# Side-chain swaps in a minibinder against ribosomal protein eL30

The target was the eukaryotic large ribosomal subunit protein eL30.

Target sequence: MVAAKKTKKSLESINSRLQLVMKSGKYVLGYKQSQKMIRQGKAKLVILANNCPALRKSEIEYYAMLSKTGVHHYSGNNIELGTACGKYYRVCTLAIIDPGDSDIIRSMPDQQQGEK

Starting minibinder sequence: MSEMIRKVKEALRQLRRFVMRVAEGYPEHQRRVDRIMRDAFRKLKRLDESGIEDDRKAIRIGLRAAAKLVMLREEVKRLKAQ

Structure prediction before any mutation:
């Protein structure tokens, strides 16, 4: 119960938090706009779909390190992330500027660096 | 030394530590990490000594090094997963 529910509950939990950001917060979608917000120091958290190309991920991770922006590797693909954002199109990368009413940033005390 | 060069060096040192940890037990890969770092820091030193403040060039030097480090990390992860 706990282990299986924890994994599924965690994914469902991030989707709900993300939907609240879309409703009450400020964000940008897409690689270029996300990178721009990270470089400007405006992004609080960036989310990457699991099928984001490795080179693109590396560029976002690098800029995030320069600006001390959090990075979250979403367990779903760009279709699933797009749906979680309430969009009918694929979203590979997004940056959260203002989480609004969402606790999505607090729920991720440190960013995952991938597999360990 | 310009502020951007300092930031780039710090980011690369942080990434180096992570990649070296992943590459524990892979000495050839660890040597490649050191070569990537040396090359990047040499380029940053030359930029700093030029006296020209060019943040875009400093960022680009760091980006290229970071990409190499990440690709090397992914190579090691593949070896570990076989």
């Amino acid at each position: 119960m706990v282990a299986a529910k924890k994994t599924k509950k965690s994914l469902e939990s991030i989707n709900s938090r993300l939907q609240l950001v879309m409703k009450s917060g400020k964000y940008v979608l897409g690689y270029k706009q996300s990178q721009k917000m990270i470089r400007q120091g405006k992004a609080k958290l960036v989310i990457l779909a699991n099928n984001c190309p490795a080179l693109r991920k590396s560029e976002i991770e690098y800029y995030a390190m320069l600006s001390k922006t959090g990075v979250h590797h979403y367990s779903g693909n760009n279709i699933e992330l797009g749906t979680a954002c309430g969009k009918y199109y694929r979203v590979c990368t997004l940056a959260i500027i203002d989480p609004g009413d969402s606790d999505i940033i607090r729920s991720m005390p440190d960013q995952q660096q991938g597999e360990k | 030394m310009s502020e951007m060069i300092r930031k780039v060096k710090e980011a690369l040192r942080q990434l180096r530590r992570f990649v070296m940890r992943v590459a524990e037990g892979y000495p050839e890969h660890q040597r490649r990490v050191d070569r990537i770092m040396r090359d990047a820091f040499r380029k940053l030193k030359r930029l700093d000594e030029s006296g020209i403040e060019d943040d875009r060039k400093a960022i680009r030097i760091g980006l290229r090094a970071a990409a190499k480090l990440v690709m090397l990390r992914e190579e090691v992860k593949r070896l570990k997963a076989q």

All structures and outcomes described here came from computed predictions, not from measurements of binding.

## The edges of the interface

The first variant, F18R in binder helix 1, was predicted to be beneficial. F18 had rested against target Q113, whereas R18 only grazed target E61 and M65, and binder A11 gained a contact with target Y62. A charged side chain may have suited this peripheral site better than an aromatic ring, though such light contacts left the cause uncertain. This variant became the reference, the design on which further swaps were made and judged.

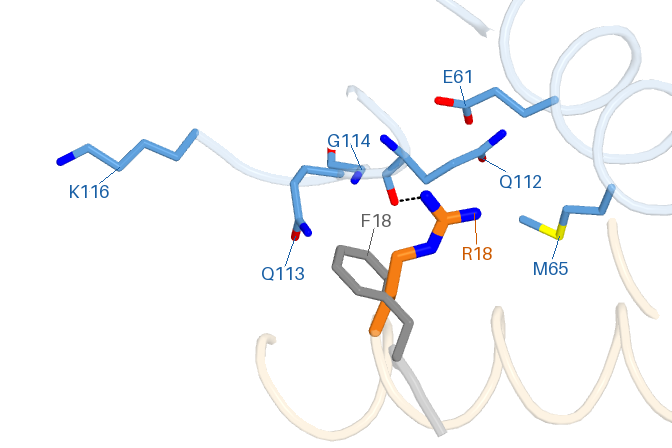
Binder swap F18R near target E61, M65 and Q113, with the old side chain in gray, the new one in orange and target residues in blue. These views use one predicted model apiece and draw its polar contacts as dashes; the description keeps to bonds found in a majority of the models.

The calculation disfavored E74D, in binder helix 3. The shorter acid traded packing on target A54 for a salt bridge with target K57. Binder R73 paired with target E61 but also approached the like-charged K57, while binder A11 and I59 lost their packing on target Y62 and Y63, respectively. These costs apparently outweighed the salt bridges, and E74 stayed.

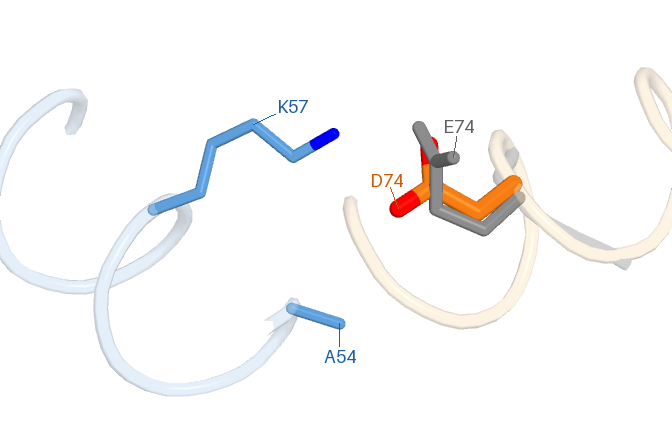
Binder swap E74D beside target A54 and K57, with the old binder laid onto the new pose.

## The surface around target Y62

I59L, in binder helix 3, was predicted to be strongly deleterious. I59 had made a backbone hydrogen bond to target Y62 and packed against target Y63 and L66, but leucine merely brushed these residues. Since the two side chains are isomers, the loss probably reflected shape: isoleucine branches closer to the backbone. The reference kept I59.

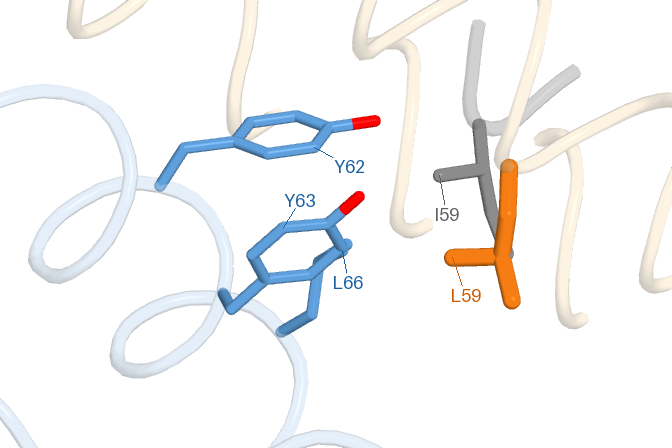
Binder swap I59L with target Y62, Y63 and L66.

One helical turn along, the binder swap L63M was disfavored and set aside. Methionine preserved leucine's packing against target E59 and Y62 and the backbone hydrogen bond to Y62. It also reached target Y63, while binder Q14 met target M65. The added contacts did not explain the result, although ordering a more flexible side chain can carry a cost.

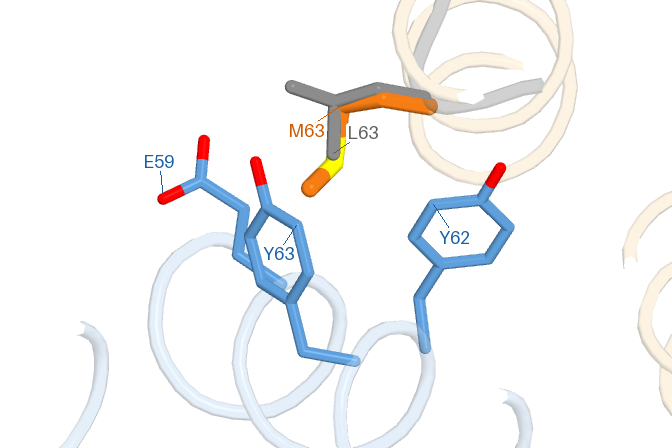
Binder swap L63M with target E59, Y62 and Y63.

V8F, in binder helix 1, was heavily disfavored by the calculation. V8 had lain just within reach of target Y62 and L66, and the variant could not be placed reliably on the target. The large ring may have crowded the interface or the binder's own helices, and valine was retained.

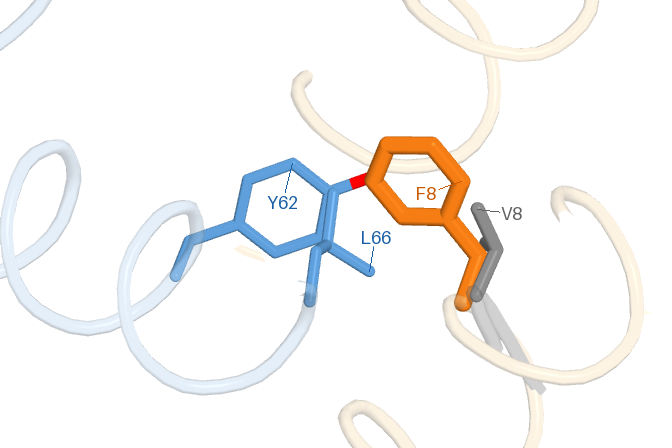
Binder swap V8F near target Y62 and L66, with the variant laid onto the earlier design's pose.

G62A, in binder helix 3, was also predicted to be highly deleterious. Binder G62 had made only glancing contact with target Y62, yet adding a methyl group left no dependable model of the complex. Glycine's lack of a side chain plausibly made room for the tyrosine ring. It remained in the reference.

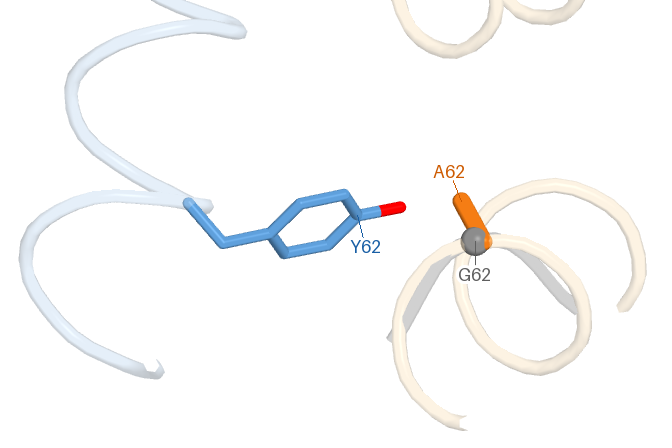
Binder swap G62A near target Y62, with the variant laid onto the earlier design's pose.

The calculation favored A66F, in binder helix 3. Alanine had packed only against target Y62, whereas phenylalanine spread across target S58, Y62 and M65. Elsewhere, binder K7 gained a contact with target L66, and binder I59 lost one with target Y63. The ring probably covered nonpolar surface that a methyl group could not reach. A66F joined F18R in the new reference.

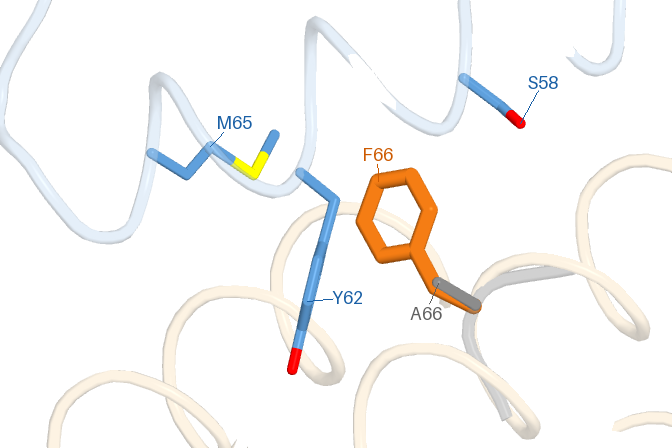
Binder swap A66F with target S58, Y62 and M65.

A strongly deleterious effect was predicted for L63P, in binder helix 3. Leucine had sat against target E59 and Y62, with a backbone hydrogen bond to the latter, but the proline variant gave no trustworthy binding arrangement. Proline lacks the amide hydrogen that helical bonding requires, so it likely distorted this central stretch. L63 was kept.

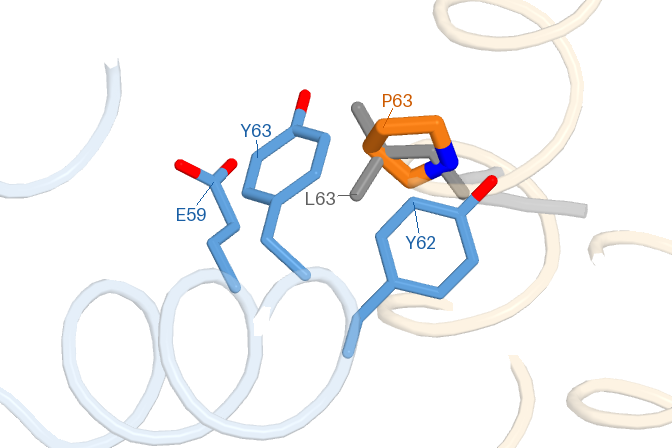
Binder swap L63P with target E59, Y62 and Y63.

## The two ends of the target helix

A11V, in binder helix 1, was predicted to be neutral. Valine kept alanine's contacts with target Y62 and M65 and added L66, while binder I59 returned to target Y63. However, binder K7 parted from target L66, and binder E74 from target A54. Gains and losses seemed to cancel, and the reference did not change.

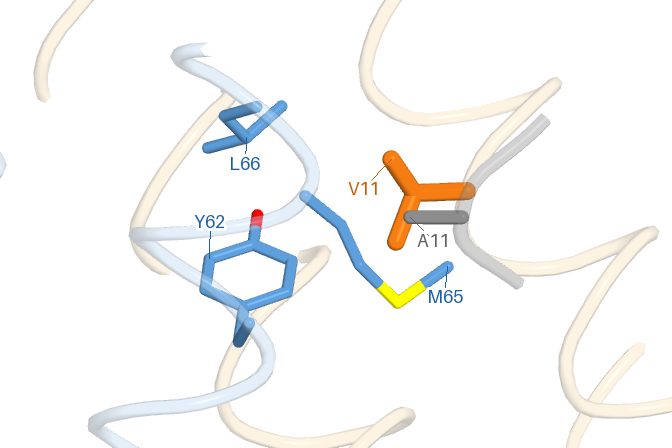
Binder swap A11V with target Y62, M65 and L66.

The calculation neither favored nor disfavored E74M, in binder helix 3, and it was not adopted. Methionine touched target A54 more lightly than glutamate had, and binder R18 settled against target Q113. Together with E74D, this suggested that the negative charge was dispensable here, but could be costly on a shorter side chain.

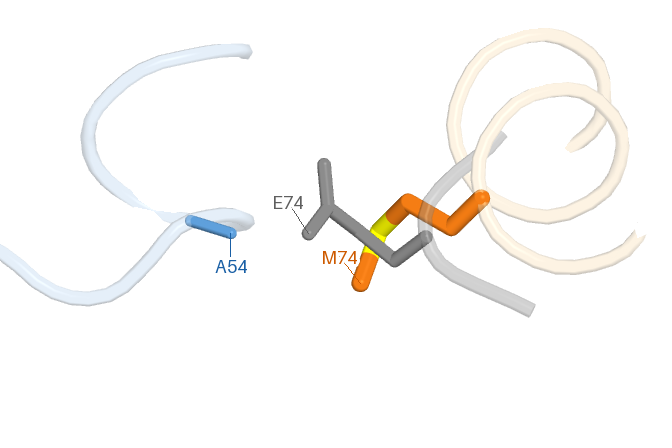
Binder swap E74M beside target A54.

I59M, in binder helix 3, was predicted to be deleterious. Methionine retained both the backbone hydrogen bond to target Y62 and the packing against target L66, so the contacts offered no explanation. As with I59L, a preference for isoleucine's compact, beta-branched shape was a reasonable inference. I59 again stayed.

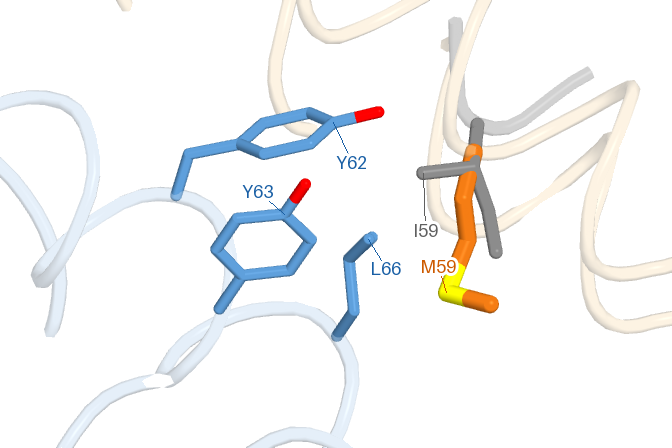
Binder swap I59M with target Y62, Y63 and L66.

V70Y, in binder helix 3, was strongly favored by the calculation. Valine had reached only target S58. Tyrosine lay across target A54, K57, S58 and E61 and formed a hydrogen bond to E61. Binder M71 replaced E74 against target A54, and binder K7 lost its contact with target L66. Tyrosine probably suited this partly polar patch because its ring can cover the carbon portions of lysine and glutamate while its hydroxyl can bond to a carboxylate. The variant became the reference.

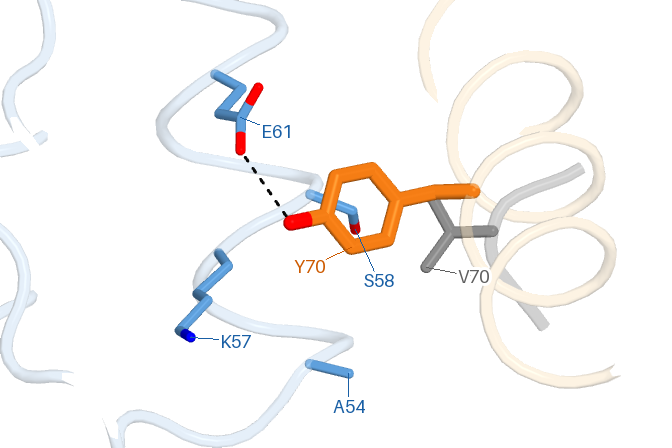
Binder swap V70Y with target A54, K57, S58 and E61.

## Target M65 and the C-terminal tail

Reversing a charge in binder helix 1 with R18E was predicted to be neutral. R18 had skimmed target E61, M65, Q112 and E115, and glutamate made no persistent contact. This argued against attraction to the target's acids as the source of the earlier F18R gain. The reference kept R18.

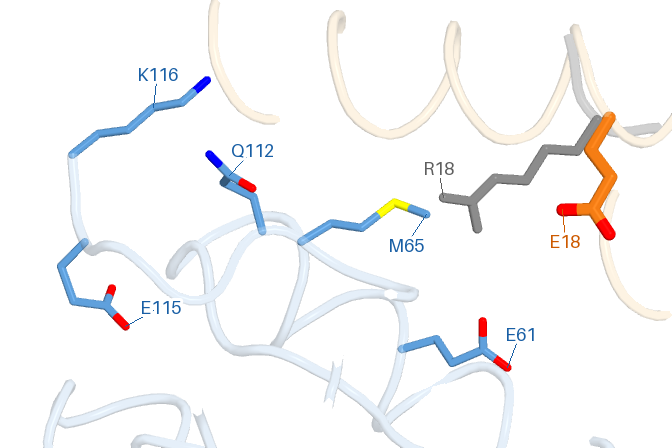
Binder swap R18E near target E61, M65, Q112, E115 and K116.

The calculation was indifferent to A11T, also in binder helix 1. In this reference alanine packed only against target M65, and threonine added target Y62. As with valine, a small branched residue appeared to fit without offering an advantage, and the swap was not carried forward.

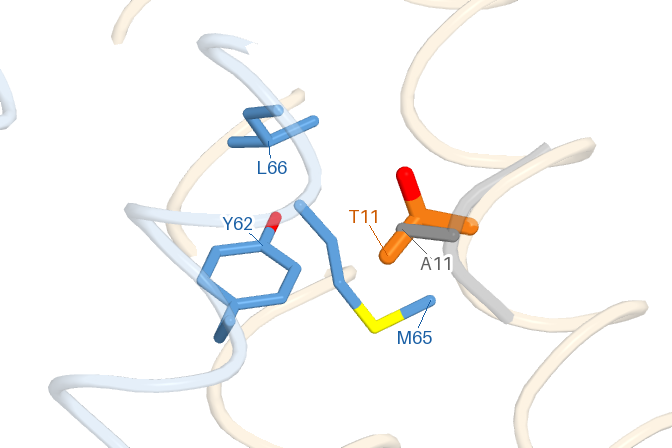
Binder swap A11T with target Y62, M65 and L66.

The binder swap R18S was likewise predicted to be neutral and left the reference unchanged. Serine gave up arginine's faint contacts with target E61, M65, Q112 and E115 and found no lasting partner. With basic, acidic and small polar residues faring alike, the benefit of F18R may have come from removing phenylalanine, although that swap was made in an earlier background.

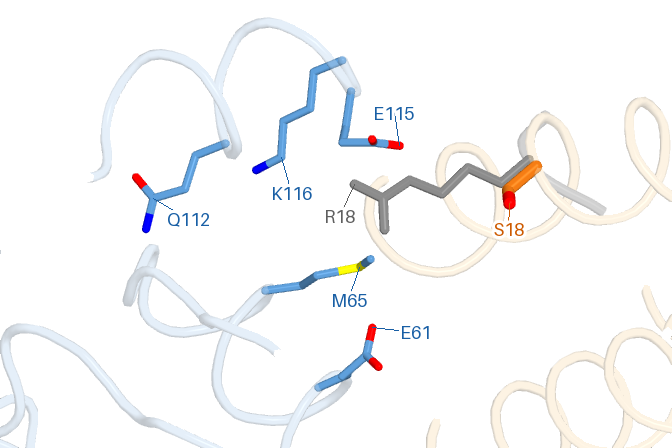
Binder swap R18S near target E61, M65, Q112, E115 and K116.

R73E, in binder helix 3, came out neutral in the calculation and was not adopted. R73 had formed a salt bridge with target E61 in the starting design, but in this reference it only brushed target E115 and K116. Glutamate held no stable contact, suggesting that the position contributed little by this stage.

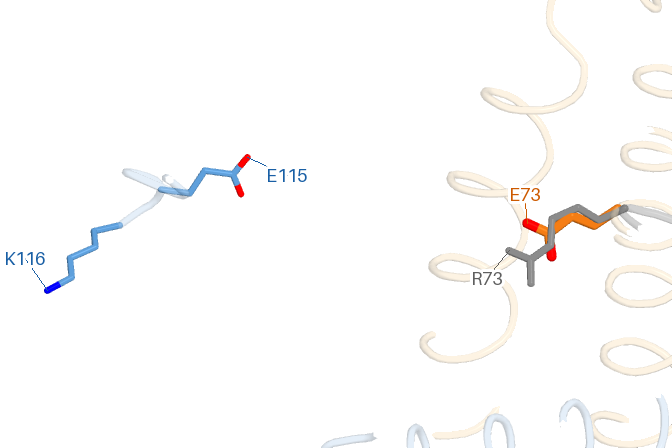
Binder swap R73E near target E115 and K116.

## The interface as a whole

The best design carried F18R, A66F and V70Y. The calculation strongly favored it over the start, and its interface was predicted with confidence.

Final minibinder sequence: MSEMIRKVKEALRQLRRRVMRVAEGYPEHQRRVDRIMRDAFRKLKRLDESGIEDDRKAIRIGLRAFAKLYMLREEVKRLKAQ

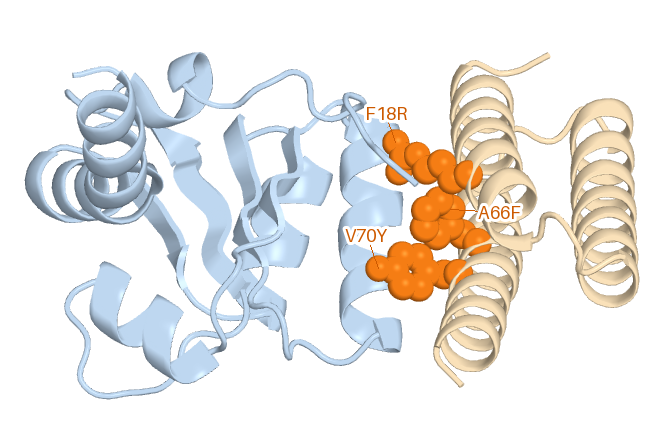
The whole final complex, with the target in pale blue, the binder in pale orange and the side chains changed by F18R, A66F and V70Y as orange spheres.

The predictions favored a binder that laid helix 3 along the target helix running from A54 to L66. Aromatic side chains were preferred at binder positions 66 and 70: phenylalanine over target S58, E61, Y62 and M65, and tyrosine over target A54, K57, S58 and E61, with a hydrogen bond to E61. Around target Y62, the preference was for branched aliphatic residues, specifically isoleucine at binder position 59 and leucine at 63.

Binder A11 and Q14 added packing against target M65, as did binder M71 against target A54. Position 11 accepted alanine, valine or threonine, position 18 accepted each polar residue tried, and position 73 tolerated either charge.

The predictions argued against replacing binder G62 even with alanine, placing a bulky ring at position 8, putting proline at 63, shortening E74 to aspartate, or exchanging I59 or L63 for seemingly similar hydrophobic residues. Overall, they favored well-fitted packing on the target helix over added salt bridges or extra contacts at its edges.